Side-chain replacements in a minibinder against the DNA-binding protein HU

The target is HU from Pilibacter termitis: MIGKQELVEELANRTGLSKKEAKLAHETIFQLIQEQLAKGKRVKLVGFGAFFVKTRVAHIGIHPTTRERIQVPETNVPLFRPGTHLRKAINQRGVE

The starting design is a 63-residue minibinder: SSLSEEERDEIIKKSLREMMEEFFEAMDKSDEDDSESSGSSFLDFYVSAAKYGFKKAKKKLKG

Backbone model:
């Protein structure tokens, strides 16, 4: 499993930026993606996929612990739609 | 003989955000979701956005 630190290190290596500069770039990129989604806008990353927001309408649900009927309010859910290049890439892993 | 670290960081962040917004808008207008020419990985986008955004920011800081 890799996370932020591994991505930042790879970014620094490929760009020649310092780790501090690469960290700032990483944080800014993902913060901007978050901000666009917060506005309800799609973020399309050609060659990878798109992030978007889906609205779930309000409905009546059942509380998992108390098993009582509750009002579930309208919510917004972030989703990711993989692009063709990404889908092809993950299906080539098993080739030796 | 320069701006504070925090002031520099804010200028850099602003330039990066402006560059990223231009990249996202260009990608959104593209019809090439499945095109061979647009088969670049996320890593290529990530690297280009950071490199170009910092290049613009450093130019702005120099005047």
């Amino acid at each position: 499993m890799i996370g932020k630190q591994e991505l930042v290190e790879e970014l620094a290596n490929r760009t020649g930026l310092s780790k501090k500069e690469a960290k700032l770039a990483h944080e800014t990129i993902f913060q901007l993606i978050q901000e666009q989604l917060a506005k309800g806008k799609r973020v399309k990353l050609v060659g990878f996929g798109a992030f978007f927001v889906k609205t779930r309408v309000a409905h009546i649900g059942i509380h998992p612990t108390t098993r009582e009927r509750i009002q579930v309010p309208e919510t917004n859910v972030p989703l990711f739609r993989p692009g063709t290049h990404l889908r092809k890439a993950i299906n080539q892993r098993g080739v030796e | 003989s320069s701006l504070s670290e925090e002031e520099r960081d804010e200028i850099i962040k602003k330039s990066l955000r402006e560059m990223m917004e231009e990249f996202f808008e260009a990608m959104d207008k593209s019809d090439e979701d499945d095109s061979e020419s647009s088969g670049s990985s996320f890593l290529d986008f990530y690297v280009s956005a950071a490199k170009y955004g910092f290049k613009k920011a450093k130019k702005k800081l120099k005047g």

The site spans the target's helical residues from Leu11 to Glu35 and a strand carrying Val43 and Leu45. Two binder helices, joined by a loop, cover this largely nonpolar surface. Structures and changes in binding are all predicted, not measured. Each mutant is built from and compared with the reference, the best design so far. Residues belong to the binder unless assigned to the target.

The mutant with Lys13→Tyr, Ser40→Pro and Tyr46→Phe is predicted to bind more loosely than the reference. Its placement is uncertain, so only the old contacts offer clues. Tyr46 lies against target Leu7, Leu11 and Ile29 and hydrogen-bonds to target His26. Phenylalanine lacks the hydroxyl for that bond, which may contribute.

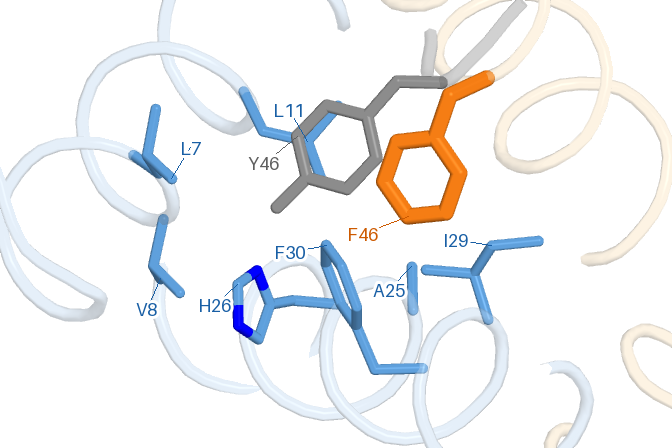
Tyr46→Phe near target Leu11, His26 and Ile29, with the old side chain gray, the new orange and target residues blue. Dashes in these pictures mark polar contacts in a single prediction; only those that persist from model to model count as bonds in the text.

With Asp9→Ser, Glu32→Ser, Phe42→Tyr and Ala50→Asp applied, predicted binding is greatly reduced, and no reliable arrangement emerges. Ala50 meets target Leu11, while Phe42 meets target Phe30, Leu45 and Phe48. A charge or hydroxyl may be costly among these nonpolar neighbors.

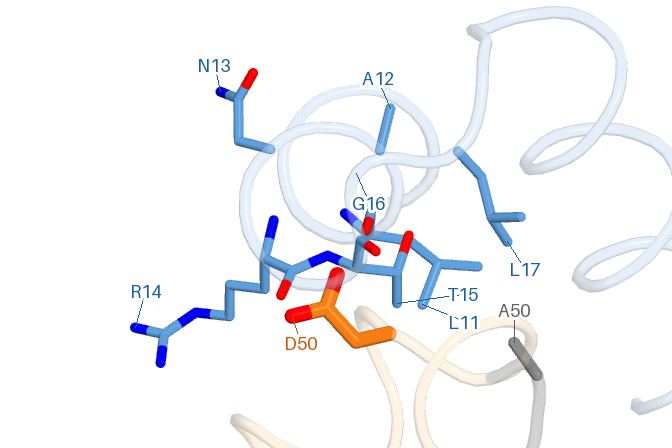
Ala50→Asp, laid onto the reference pose, near target Leu11 and Thr15.

The binder bearing Glu5→Val and Ser30→His is expected to hold about as well as the reference, which stays. Valine gives up the salt bridge to target Lys20, suggesting that it is dispensable here. Histidine, like serine, only grazes target Lys44.

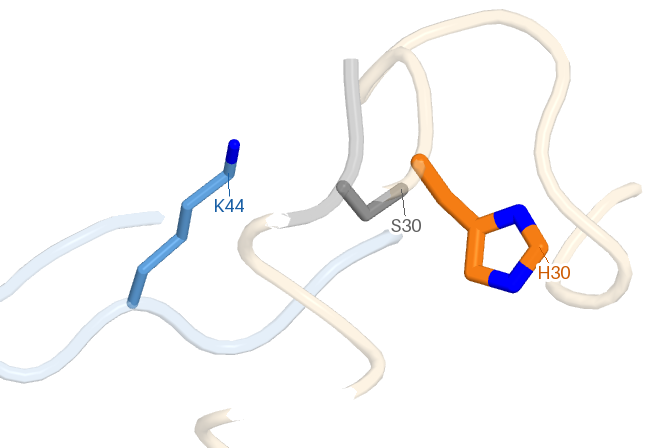
Ser30→His beside target Lys44.

With Leu16→Val, Phe42→Leu and Val47→Ala in place, computed binding is weaker and the pose uncertain. All three shrink contacting side chains: Leu16 meets target Ala25 and Thr28, Phe42 the cluster around target Phe30, and Val47 target Leu11, Arg14 and Thr15. Lost packing is plausible but cannot be assigned to one position.

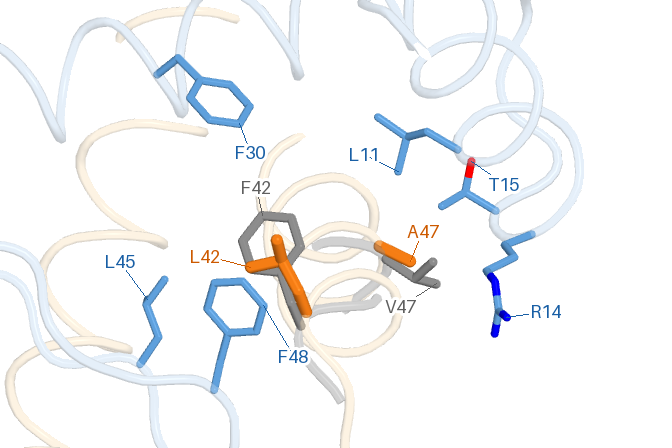
Val47→Ala and Phe42→Leu with target Leu11, Arg14, Phe30 and Phe48.

The Ser38→Asp, Ala49→Phe variant is predicted to lose affinity, and cannot be placed reliably. Ser38 only skims target Val46 and Gly47, and Ala49 target Ile29. A ring at position 49 may be too bulky, though the new loop charge could also matter.

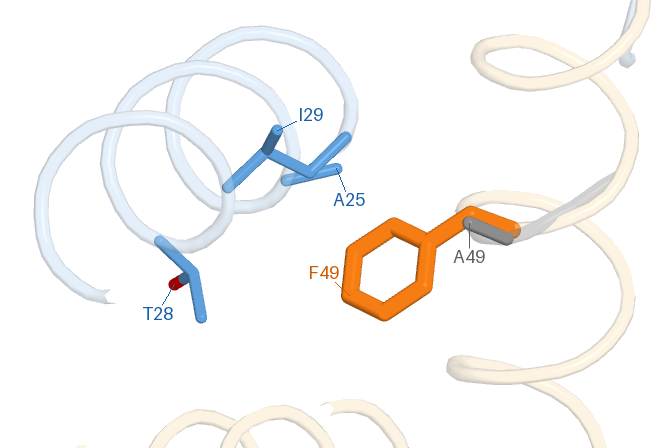
Ala49→Phe near target Ala25, Thr28 and Ile29.

With Glu5→Thr, Asp28→Pro, Glu32→Ser and Phe45→Tyr, the modelled grip is about the same, and the reference stays. Tyrosine preserves the contact of Phe45 with target Leu45, so a hydroxyl appears tolerable there. The bridge to target Lys20 again disappears without evident cost.

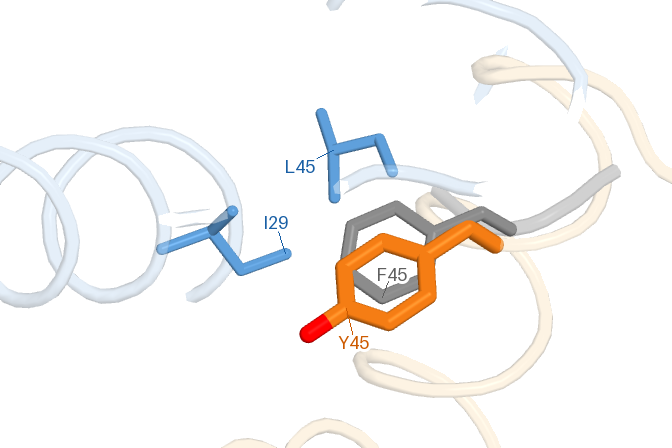
Phe45→Tyr with target Ile29 and Leu45.

The combination of Leu16→Tyr, Glu21→Ala and Tyr46→Asn is predicted to bind far more loosely, with no dependable pose. Asparagine probably cannot fill the space between target Leu11 and Ile29, and Tyr16 may crowd target Ala25. Alanine also shortens a side chain that rests on target Leu32.

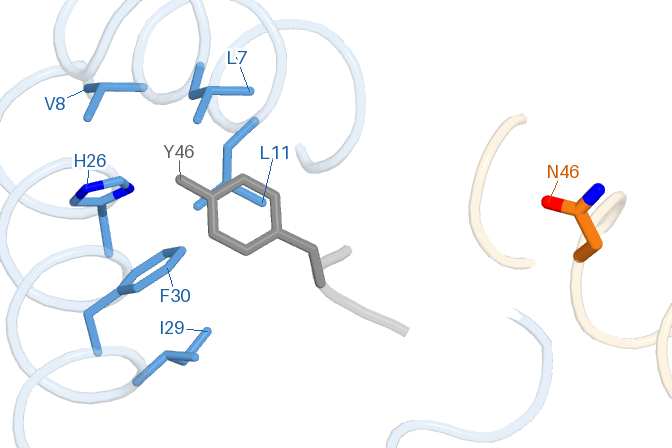
Tyr46→Asn, laid onto the reference pose, near target Leu11, His26 and Ile29.

With Phe24→Ala, Ser38→Met, Gly39→Asp and Ala50→Val applied, expected binding falls sharply and the placement is unresolved. Removing the Phe24 ring would uncover target Leu32, Ile33, Val43 and Leu45. Branched valine may also fit poorly where Ala50 meets target Leu11.

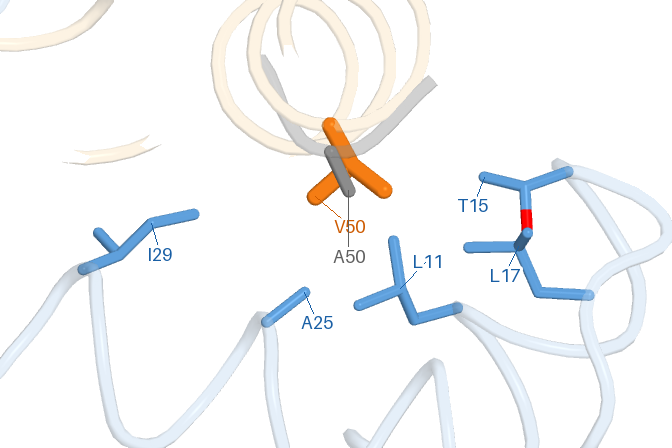
Ala50→Val near target Leu11, Thr15 and Leu17.

The binder bearing Asp9→Ala and Leu43→His is predicted to hold less well, in an uncertain orientation. Asp9 hardly reaches target Leu24, whereas Leu43 lies against target Arg14. The more polar histidine may be a poorer partner for the arginine's aliphatic stem.

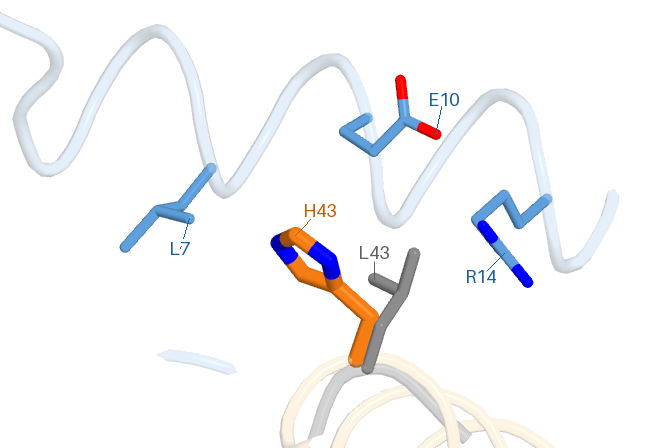
Leu43→His near target Glu10 and Arg14.

With Glu21→Leu and Asp34→Pro in place, computed binding is about unchanged, and neither is kept. Leucine meets target Leu32 as glutamate does, suggesting that this contact depends on the carbon chain rather than the charge. Proline loses only a faint touch on target Thr84.

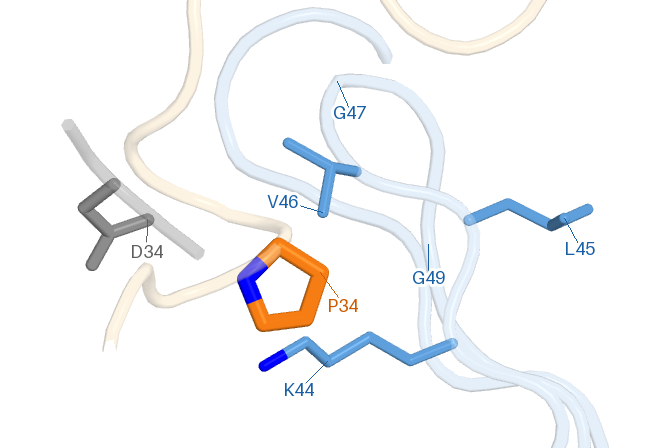
Asp34→Pro, with the old binder laid onto the new pose, near target Lys44 and Val46.

The Arg17→Asn, Glu21→Asp variant is expected to lose affinity, and its pose is doubtful. Asparagine cannot reproduce the salt bridge from Arg17 to target Glu35, and aspartate offers target Leu32 less carbon surface. Either could be responsible.

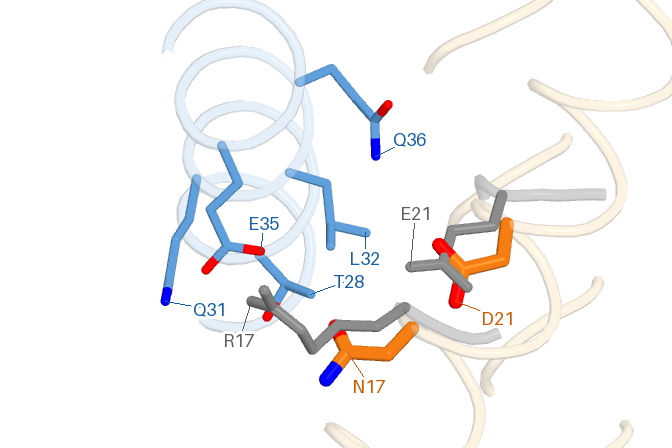
Arg17→Asn and Glu21→Asp near target Leu32 and Glu35.

With Asp28→Glu, Ser37→Asn and Phe54→Val, the modelled grip improves, and this mutant becomes the reference. Valine retains target Leu17 and Glu21 but releases target Leu24 and Ala25; positions 28 and 37 remain marginal. Elsewhere, Asp9 gains a salt bridge to target Lys20 and Phe42 a backbone hydrogen bond to target Val46, while Tyr46 and Val47 lose some packing. The smaller residue may let the binder reseat, although its effect is not isolated.

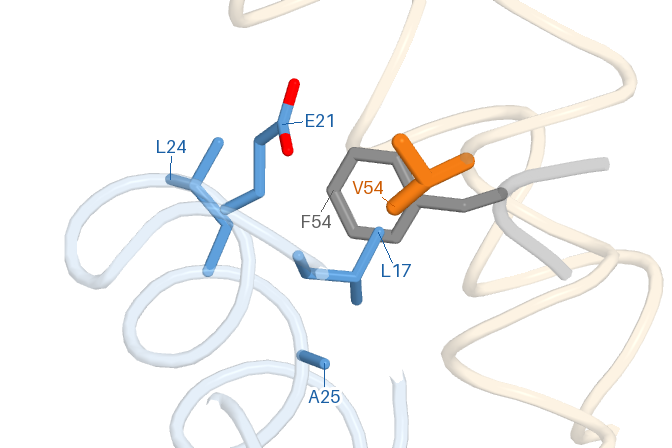
Phe54→Val with target Leu17, Glu21, Leu24 and Ala25.

The mutant with Phe24→Tyr and Lys58→Gln is predicted to be looser than this reference. Tyrosine keeps target Val43 but loses target Ile29 and Leu32, and Leu16, Met20 and Met27 also shed contacts. Its hydroxyl may disturb this nonpolar patch. Glutamine meanwhile reduces the salt bridge with target Glu21 to a hydrogen bond.

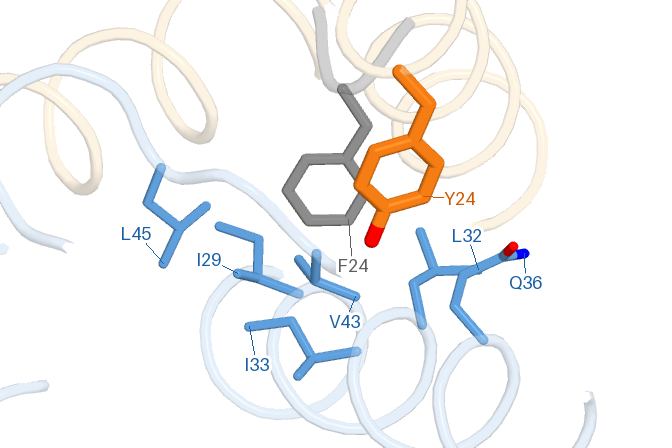
Phe24→Tyr among target Ile29, Leu32, Val43 and Leu45.

With Arg8→Gln and Lys13→Arg applied, predicted binding is enhanced, and both pass into the reference. The contacts do not explain the gain: Gln8 abandons a salt bridge to target Glu21, and Arg13 only brushes target Leu24 and Thr28, whereas lysine rests on the former.

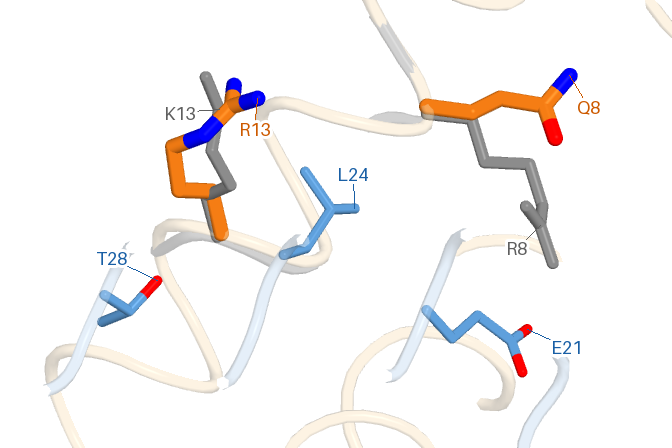
Lys13→Arg and Arg8→Gln near target Glu21, Leu24 and Thr28.

The binder bearing Glu32→Asp and Ser35→Pro is expected to match the reference, which is retained. Asp32 gains a backbone hydrogen bond to target Lys44, and Pro35 settles against target Thr84. These extra loop contacts apparently bring little net benefit.

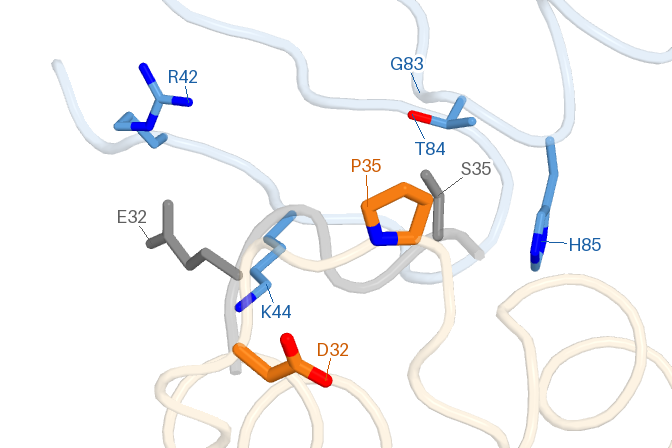
Glu32→Asp and Ser35→Pro near target Lys44 and Thr84.

With Arg13→Asp, Met20→Leu, Phe24→Leu and Glu36→Lys in place, computed binding is much weaker, with no trustworthy pose. Met20 and Phe24 together cover target Ala25, Thr28, Ile29, Leu32, Val43 and Leu45. Leucine may lack the reach of one and the breadth of the other, though two charge reversals complicate the interpretation.

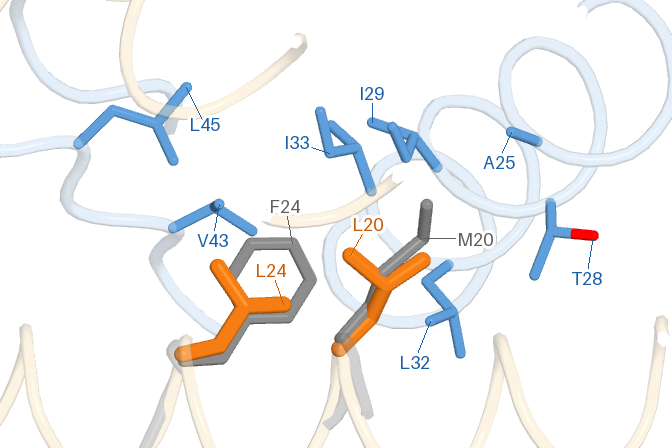
Met20→Leu and Phe24→Leu near target Ile29, Leu32, Val43 and Leu45.

The Glu5→Gln, Asp33→Glu variant is predicted to lose affinity. Gln5 still touches target Lys20 without the salt bridge, Glu33 remains peripheral, and Phe42 loses target Ile29. Since earlier mutants tolerate losing that bridge, it is an unconvincing explanation by itself.

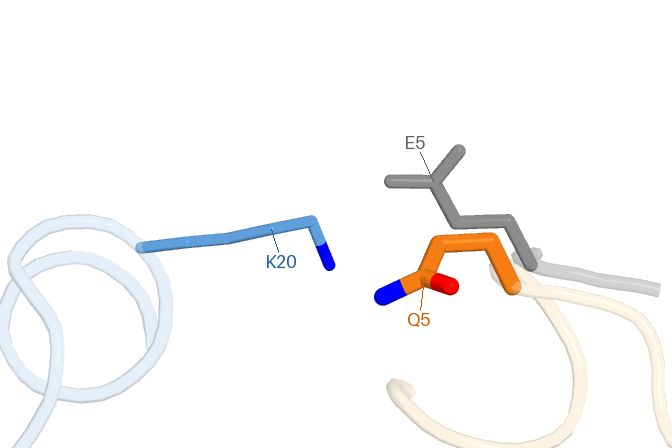
Glu5→Gln beside target Lys20.

With Glu5→Leu, Leu16→Val, Ser38→Gly and Lys58→Arg, the modelled grip improves, and all four are kept. Val16 exchanges target Leu24 for Ile29 while retaining target Ala25 and Thr28, and Arg58 preserves the bridge to target Glu21. Leu5 and Gly38 make no lasting contact. Valine at position 16 also appears in an earlier weakened mutant, so its effect may depend on the accompanying replacements.

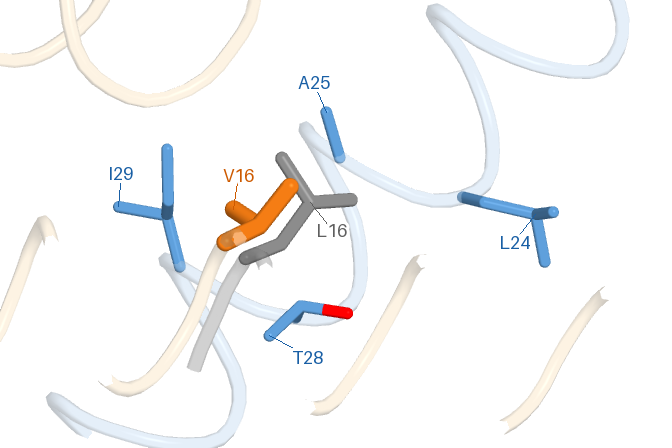
Leu16→Val with target Leu24, Ala25, Thr28 and Ile29.

This mutant is the best design overall, with a confidently modelled interface and much stronger predicted binding than the start: SSLSLEEQDEIIRKSVREMMEEFFEAMEKSDEDDSENGGSSFLDFYVSAAKYGVKKARKKLKG

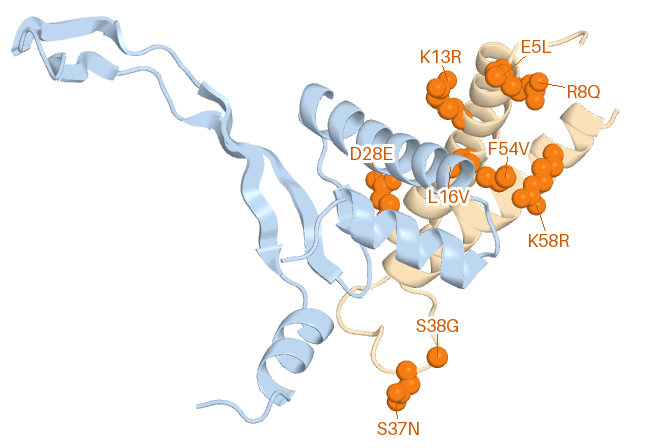
The final complex, with the target pale blue, the binder pale orange and side chains differing from the start as orange spheres.

The predictions favor a nonpolar core, although grouped replacements leave individual contributions uncertain. On the first helix, valine or leucine at 16, Met20, Phe24 and Met27 cover the target from Ala25 to Val46. On the second, Phe42 meets target Leu45, Tyr46 combines packing on target Leu11 and Ile29 with a hydrogen bond to target His26, and small Ala50 sits against target Leu11. Valine suffices at 54, and position 21 accepts glutamate or leucine against target Leu32.

Around this core, the favored design pairs Asp9 with target Lys20, Arg17 with target Glu35 and Arg58 with target Glu21. Position 5 needs no charge, and added loop contacts offer little. The changes to avoid, on these predictions, are shrinking Phe24 or Phe42 or giving either a hydroxyl, removing the hydroxyl or ring of Tyr46, and placing bulk or charge at position 50.